# Minibinder design against a Clostridiaceae N-acetyltransferase

The target is an N-acetyltransferase from Clostridiaceae, and the sequence used here may be one domain of it. The site spans several helices, the strands beside them and their connecting loops, mixing hydrophobic patches with exposed backbone and charged side chains.

Target sequence: MIREAKASDAREILGIYAHYVENTAVSFEYDVPEVSEMERRIRDNKDKYEYLVLEKDGHIAGYAYGSRFRDRKAYERTVEVSVYVHKDELKRGYGSALMKELLKRLKEKGMKTAVAVVTSENEASSRAFMAMGFTYAGHLPQVGYKLGSWHGINQYFRIL

Starting binder, 70 residues: GEEGIFLDVEEMVKSLAQLSDEELREFMREVEGADGEYSEEFKQFFSDEEIEVIYEVLKAILEERARRAR

In silico complex, binder last:
């Protein structure tokens, strides 16, 4: 069941996110945030940009959220989107299910454009976003420094 | 809304149509890959049924391009 996240979901969400921070280049964060910081992120984003969890058998199997694209008011109807699935819940279509529901709710909330940003070497995520109907919008070859090297990003968008 | 398939095929076709023939074939080879060889990032998004749909869309795009080139 996909539902709105609560601040009390933060610890389970971090359990999912920590895997991707520590073991992949999917996230540009250096360190797993504290539970209180994740609670703040959920509270700050949920009303304006949606923050969703997928519950299965009493636990969170994945989550997805929108966030502010840029600060200036002209961008207010453009939203950045992110999705993560628990490493033990793969191949079940949960990522596509979360993204479909997130985009639906963002559209209902008045958002007009969704943007996804993917680390350039992450070909799997790039292909996944294209398969989910996002259009490639450009490459920035050297924008993030992590793990002793520079990384680029690929940007994708979908008109809602 | 089909159970287990959440793809918007019309939007997928638009996005994938931007790829070159070589890029489409590369994507198809990865989708055909050995069981369990996809990255966790790809596997977190799609079911086996959705992967089959993605493969058939990639194939259809390439077949249509070959037909028009004759």
């Amino acid at each position: 069941m996909i539902r709105e996240a609560k601040a009390s979901d933060a610890r389970e969400i971090l359990g999912i996110y920590a895997h991707y921070v520590e073991n992949t280049a999917v996230s540009f964060e250096y360190d797993v945030p504290e539970v209180s910081e994740m609670e703040r992120r959920i509270r700050d984003n949920k009303d304006k940009y949606e923050y969703l969890v997928l519950e299965k058998d009493g636990h969170i199997a994945g989550y997805a959220y929108g966030s502010r694209f840029r600060d200036r008011k002209a961008y207010e109807r453009t939203v950045e989107v992110s999705v993560y699935v628990h490493k033990d819940e793969l191949k079940r279509g949960y990522g596509s299910a979360l993204m479909k529901e997130l985009l639906k709710r963002l559209k209902e909330k008045g958002m007009k454009t969704a943007v996804a940003v993917v680390t350039s070497e992450n070909e799997a995520s790039s292909r996944a976003f294209m398969a989910m109907g996002f259009t490639y919008a450009g490459h920035l070859p050297q924008v993030g420094y992590k793990l002793g090297s520079w990384h680029g990003i690929n940007q994708y968008f979908r008109i809602l | 809304g089909e159970e287990g398939i959440f793809l918007d095929v019309e939007e997928m076709v638009k996005s994938l149509a931007q790829l070159s023939d070589e890029e489409l074939r590369e994507f198809m080879r990865e989708v055909e890959g050995a069981d369990g060889e996809y990255s966790e990032e790809f596997k977190q998004f799609f079911s086996d049924e959705e992967i089959e749909v993605i493969y058939e869309v990639l194939k259809a795009i390439l077949e249509e391009r070959a037909r028009r080139a004759r």

All structures and effects described here come from computation, and none is measured in the laboratory. Each design is made from, and compared with, the best so far, called the working design. Residues belong to the binder unless marked as the target's.

## Design 1: positions 26 and 41

Glu26→Asp and Glu41→Asp together leave the prediction about the same. Residue 26, in helix 2, only grazes target Arg127 at either length. In helix 3, Glu41 rests against target Val26 and Asn122, while the shorter Asp merely brushes target Asn122 and Ala124, so the glutamate's contacts seem to contribute little. Neither swap is kept.

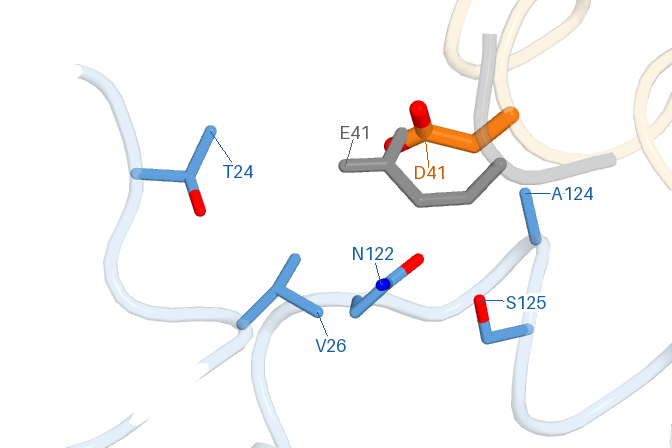
Glu41→Asp near target Val26, Asn122 and Ala124, with the old side chain gray, the new one orange and target residues blue. In every panel, a dashed line is a polar contact in that particular model; only those that persist from model to model count as bonds in the text.

## Design 2: positions 30, 45, 46 and 50

Glu30→Asp, Phe45→Leu, Phe46→Gln and Glu50→Leu are predicted to be severely damaging, and the binder can no longer be placed with confidence. Originally, Phe45 ends helix 3 among target Val83, Ala128, Phe129 and Met132, and the adjacent loop residue Phe46 covers target Ala128, Ala131 and Met132. Glu30 forms a salt bridge with target Arg127, and Glu50 hydrogen-bonds to target Ser96. Losing both rings plausibly removes a hydrophobic anchor, but no single swap can be blamed. All are dropped.

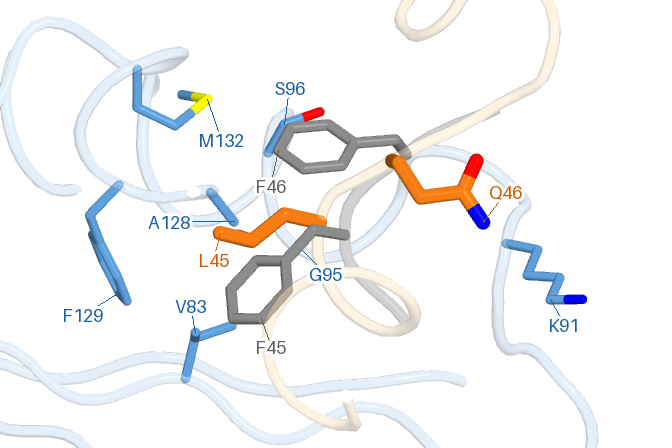
Phe45→Leu and Phe46→Gln with target Val83, Ser96, Ala128, Phe129 and Met132.

## Design 3: positions 26, 34, 40 and 41

The calculation is roughly indifferent to Glu26→Phe, Ala34→Pro, Glu40→Gln and Glu41→Ile. Phe26 stays at the fringe, and loop residue 34 has no lasting contact in either form. In helix 3, Gln40 trades a hydrogen bond with target His19 for one with the backbone of target Lys87, while residue 41 moves from target Val26 and Asn122 to Ser125. Gains and losses may cancel, and the starting binder remains the working design.

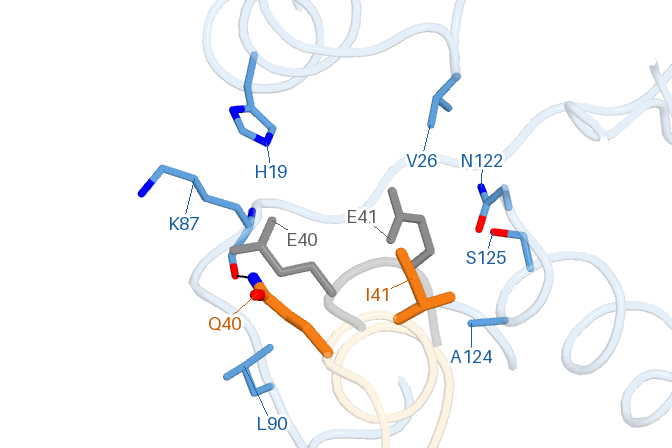
Glu41→Ile and Glu40→Gln near target His19, Val26, Lys87 and Ser125.

## Design 4: position 38

Tyr38→Phe is predicted to be tolerated, with no clear gain. Neither ring makes lasting contact with the target from this helix 3 position, so removing the hydroxyl probably changes little here. The swap is not retained.

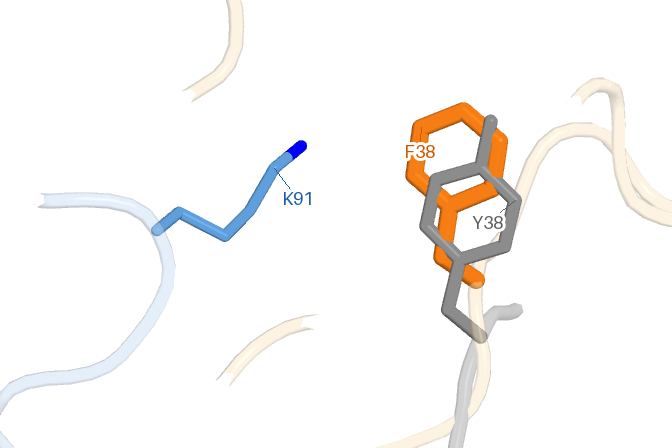
Tyr38→Phe, shown with target Lys91.

## Design 5: position 12

Met12→Ala is disfavored by the calculation. Both side chains touch target Ala131 from helix 1, although alanine offers less hydrophobic surface. Elsewhere, Glu30 loses its salt bridge to target Arg127 and Phe6 leaves target Lys100, so the cost may come from a shift in how this binder sits. Met12 stays.

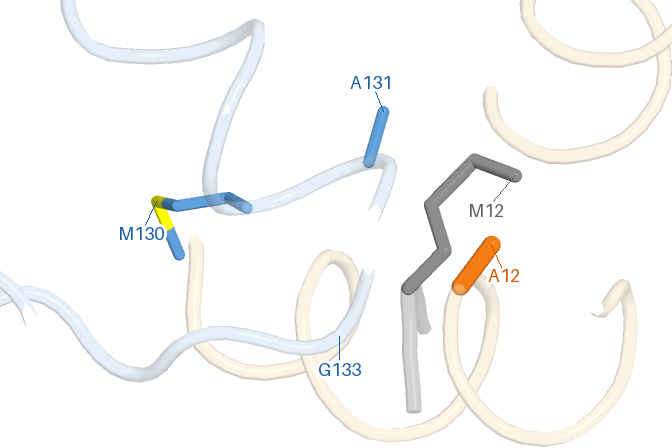
Met12→Ala beside target Met130, Ala131 and Gly133.

## Design 6: positions 12 and 27

For Met12→Ala with Phe27→Asn, the predicted effect is negative. Ala12 still meets target Ala131, and Asn27 in helix 2 still lies against target Arg127. Phe6 loses target Ser96 and Lys100, and the salt bridge to target Arg158 passes from Asp8 to Glu11. Since Ala12 alone is already unfavorable, the part played by Asn27 is unclear. Both swaps are discarded.

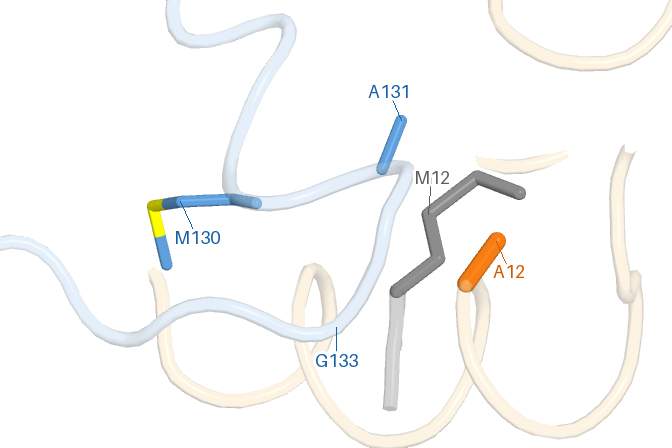
Met12→Ala with target Met130, Ala131 and Gly133.

## Design 7: positions 7 and 50

Leu7→Arg and Glu50→Gln are predicted to be damaging. Gln50 in helix 4 preserves the hydrogen bond to target Ser96. In the N-terminal loop, Leu7 grazes target Ala131, whereas Arg7 finds no regular partner, and neighboring Phe6 lets go of target Ser96, Ala97 and Lys100. A displaced loop could explain the result, though the swaps are not tested separately. Neither is kept.

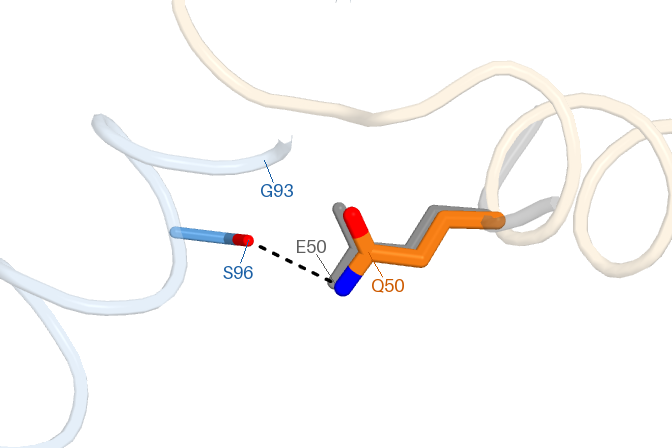
Glu50→Gln near target Gly93 and Ser96.

## Design 8: positions 6, 43, 44 and 45

Phe6→Tyr, Lys43→Arg, Gln44→Met and Phe45→Tyr are favored by the calculation. In helix 3, Tyr45 keeps most of phenylalanine's hydrophobic contacts and adds a hydrogen bond to target Ser125. Met44 gives up glutamine's side-chain hydrogen bond to the backbone of target Val85 but nestles among target Tyr20, Tyr84, Val85 and Leu90, a good setting for a flexible nonpolar chain.

Arg43 retains the backbone hydrogen bond with target Lys91 despite their like charges, and Tyr6 exchanges target Lys100 for Gly93. Credit cannot be divided from this comparison, and all four swaps enter the working design.

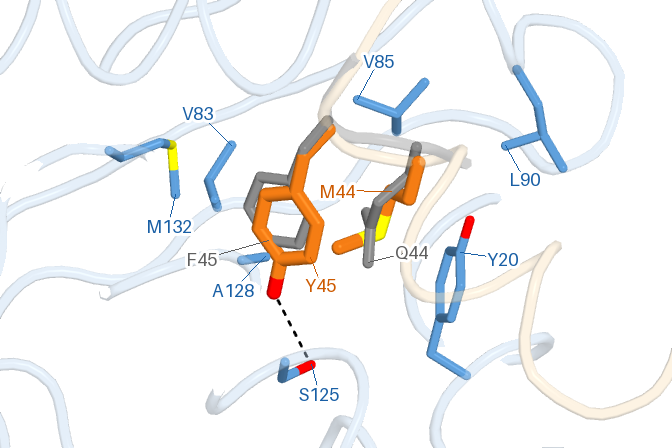
Phe45→Tyr and Gln44→Met among target Tyr20, Val83, Val85, Leu90, Ser125 and Met132.

## Design 9: positions 46 and 54

The predicted effect of Phe46→Met with Ile54→Val is negative. Phe46 spans target Ser96, Ala128, Ala131 and Met132, but methionine holds only Ala128. In helix 4, the shorter Val54 hardly reaches target Ala131, which isoleucine covers. Both swaps thin the packing over one hydrophobic patch, the likely source of the loss, and both are dropped.

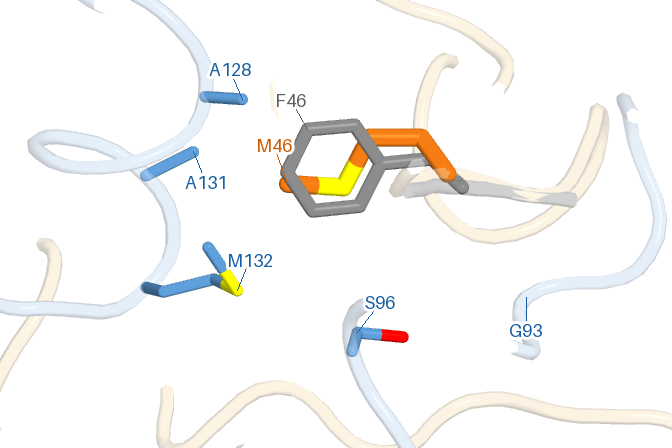
Phe46→Met with target Ser96, Ala128, Ala131 and Met132.

## Design 10: position 54

Ile54→Phe is strongly disfavored by the calculation. The ring still touches target Ala131, but Tyr38 and Phe42 both lose target Ala124, and Glu30 no longer leans on target Arg127. The bulkier side chain may push the binder away from this target helix. Ile54 stays.

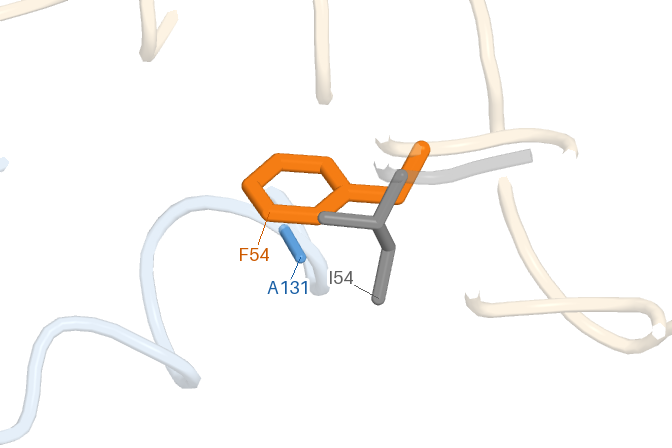
Ile54→Phe beside target Ala131.

## Design 11: position 47

Ser47→Glu is predicted to be damaging. Serine, in the loop before helix 4, sits against target Arg92. Glutamate might be expected to pair with that arginine, yet it only skims target Arg92 and Gly93, and Met44 loses target Tyr84. A small residue may simply fit this turn better, and Ser47 is retained.

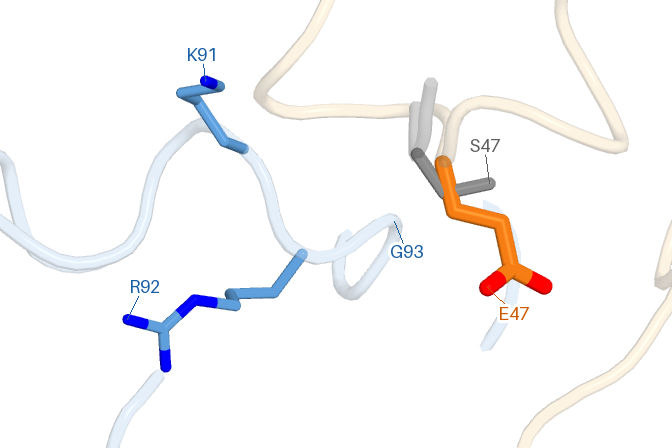
Ser47→Glu near target Lys91, Arg92 and Gly93.

## Design 12: position 41

On its own, Glu41→Ile is predicted to be advantageous. Isoleucine keeps the contact with target Val26 and adds target Ala124, nonpolar neighbors that should suit it better than a carboxylate. The same swap brings no net gain in design 3, where its companions and contacts differ. Ile41 joins the working design.

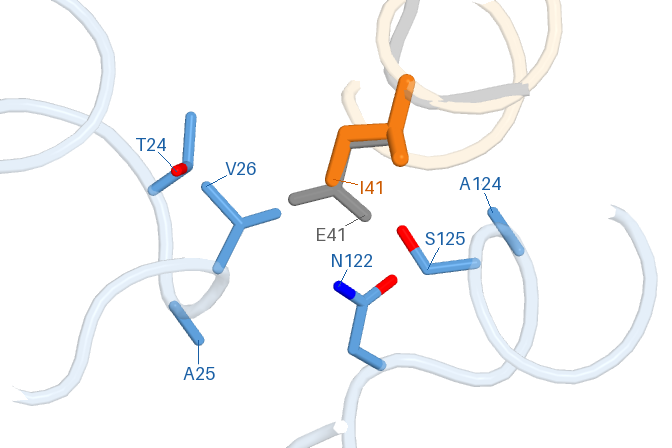
Glu41→Ile with target Thr24, Val26 and Ala124.

## Design 13: positions 8 and 38

For Asp8→Glu with Tyr38→Phe, the predicted effect is positive. Glu8 maintains the N-terminal loop's salt bridge to target Arg158. Residue 38 by now lies against target Glu123 and Ala124, and phenylalanine extends this to target Arg127, while Ile41 gains target Thr24. Unlike in design 4, the ring is engaged, which may explain the difference, although the longer Glu8 could also contribute. Both swaps are carried forward.

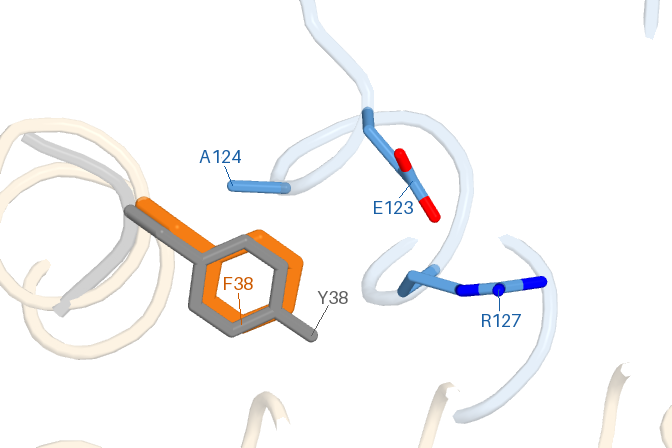
Tyr38→Phe against target Glu123, Ala124 and Arg127.

## Design 14: positions 19, 23, 27 and 50

Leu19→Met, Glu23→Arg, Phe27→Trp and Glu50→Arg are heavily disfavored by the calculation. Loop residue 19 keeps target Met130, and Trp27 spreads from target Arg127 onto Met130 and Ala131. Arg23 in helix 2 forms a salt bridge with target Glu123 but brings positive charge close to target Arg127. Arg50 forfeits the hydrogen bond to target Ser96. Repulsion, crowding or that lost bond could each outweigh the new contacts, and the set is discarded.

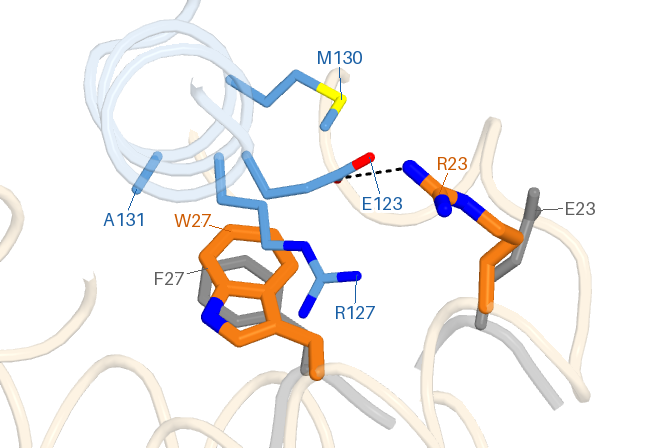
Phe27→Trp and Glu23→Arg near target Glu123, Arg127, Met130 and Ala131.

## Design 15: position 45

Reversing an earlier swap with Tyr45→Phe has a large negative predicted effect. Phenylalanine occupies the same pocket and even adds contacts with target Met99 and Phe129, but the hydrogen bonds to target Ser125 and the backbone of target Gly95 disappear. Glu30 also loses its salt bridge to target Arg127. This single swap isolates the hydroxyl, which probably fixes the ring's position by bonding to the serine. Tyr45 stays.

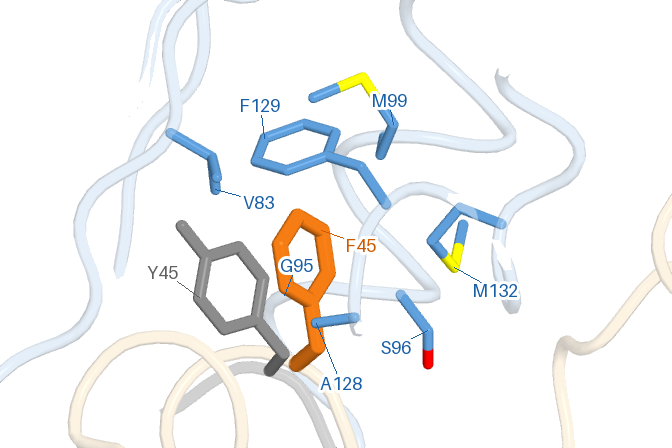
Tyr45→Phe among target Val83, Gly95, Met99, Phe129 and Met132.

## Design 16: position 12

In the current working design, Met12→Ala is predicted to be tolerated, with little change. Alanine still touches target Ala131, and Leu16 now reaches it too. The contrast with design 5 suggests that the value of methionine depends on the rest of the interface. With no gain, the swap is not adopted.

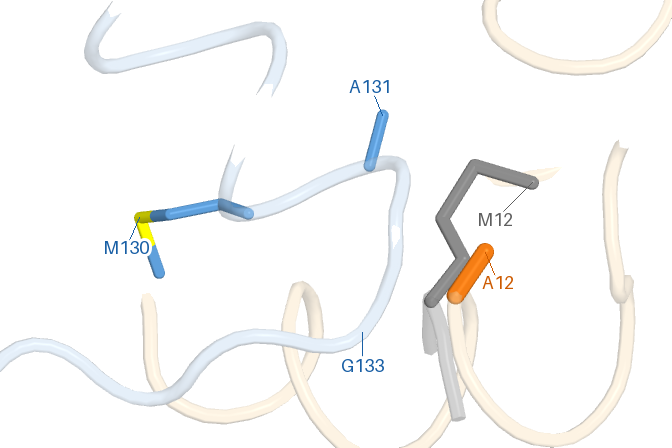
Met12→Ala next to target Met130, Ala131 and Gly133.

## Design 17: position 27

Phe27→Gly is predicted to be highly damaging. The ring lies along target Arg127, which glycine scarcely reaches, and Phe38 loses target Glu123. Aromatic rings pair well with arginine, and glycine may also loosen helix 2, so both packing and fold could suffer. Phe27 is retained.

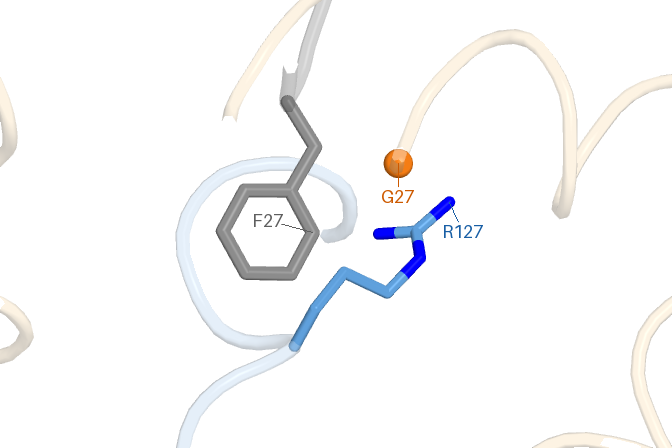
Phe27→Gly beside target Arg127.

## Design 18: positions 12, 26, 27 and 44

The calculation strongly disfavors Met12→Ala, Glu26→Phe, Phe27→Asn and Met44→Gln. Gln44 abandons target Tyr20, Tyr84 and Val85 for Leu90 and loses its backbone hydrogen bond to target Gly95. Phe26 moves onto target Ala124 and Ser125. The salt bridges from both Glu26 and Glu30 to target Arg127 vanish, although Asn27 bonds to that arginine's backbone. Ala12, still on target Ala131, is tolerated alone, so the other swaps probably bear the cost. None is kept.

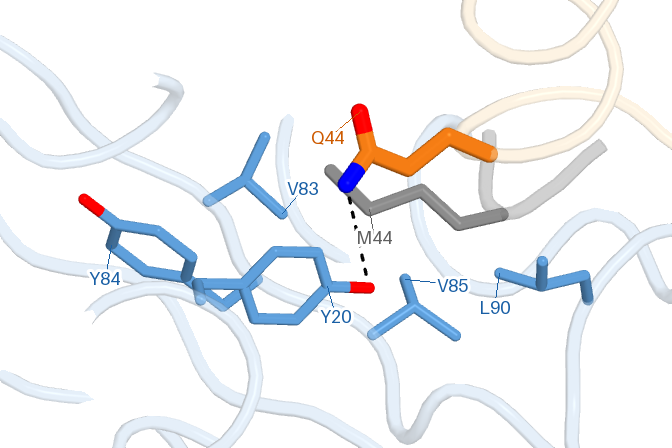
Met44→Gln with target Tyr20, Tyr84, Val85 and Leu90.

## Design 19: positions 30 and 38

With Glu30→Gln and Phe38→Pro, the predicted effect is strongly negative. Gln30 avoids the like charge of target Glu123 but can only rest against target Arg127, without a salt bridge. Pro38 loses the ring's contacts with target Glu123, Ala124 and Arg127, and proline may distort helix 3. Either swap could be responsible, and both are dropped.

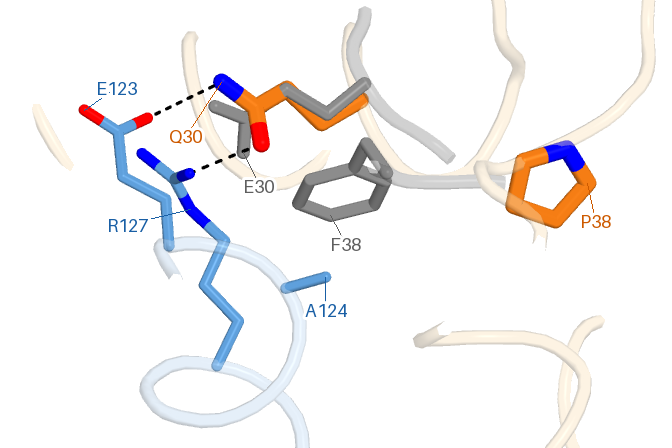
Glu30→Gln and Phe38→Pro near target Glu123, Ala124 and Arg127.

## The final binder

Design 13 is the best overall. It carries Phe6→Tyr, Asp8→Glu, Tyr38→Phe, Glu41→Ile, Lys43→Arg, Gln44→Met and Phe45→Tyr. The calculation favors it over the starting binder by a wide margin, and its interface is modelled with confidence.

Final sequence: GEEGIYLEVEEMVKSLAQLSDEELREFMREVEGADGEFSEIFRMYFSDEEIEVIYEVLKAILEERARRAR

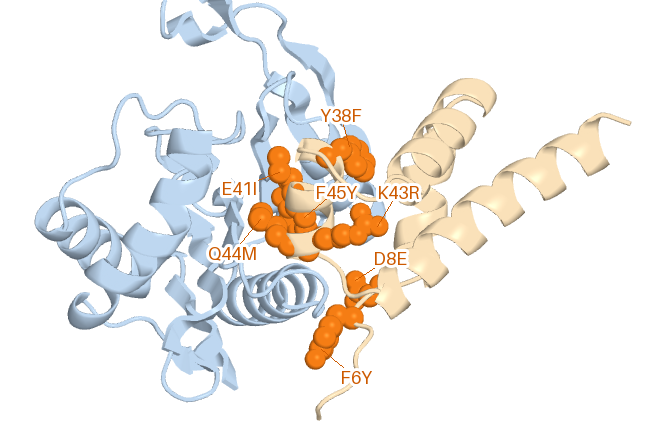
The final complex, with the target pale blue, the binder pale orange and side chains that differ from the start as orange spheres.

## What the predictions favor at this site

The core of the predicted interface is helix 3 and the following loop, where residues 43 to 45 form backbone hydrogen bonds with target Lys91, Gly95 and Ser96. The clearest preference is tyrosine at 45, filling a hydrophobic pocket while bonding to target Ser125. Isoleucine is favored at 41, between target Val26 and Ala124. Methionine at 44 and phenylalanine at 46 suit their nonpolar surroundings, though the evidence comes from combined swaps.

Around target Arg127, the predictions favor phenylalanine at 27 and, less directly, a ring at 38 and glutamate at 30. Over target Ala131 they favor isoleucine at 54, with position 12 more forgiving in the improved binder. At the edges, the best design keeps serine at 47, an acid at 8 facing target Arg158, and a hydrogen-bond partner for target Ser96 at 50.

The single swaps to avoid are phenylalanine at 45 or 54, glycine at 27 and glutamate at 47. Combinations that remove the ring at 38 or 46, or introduce arginine at 7, 23 or 50, are also disfavored. Additional contacts do not guarantee a better prediction, and a swap that does nothing in one design can be worth retrying once its neighbors change.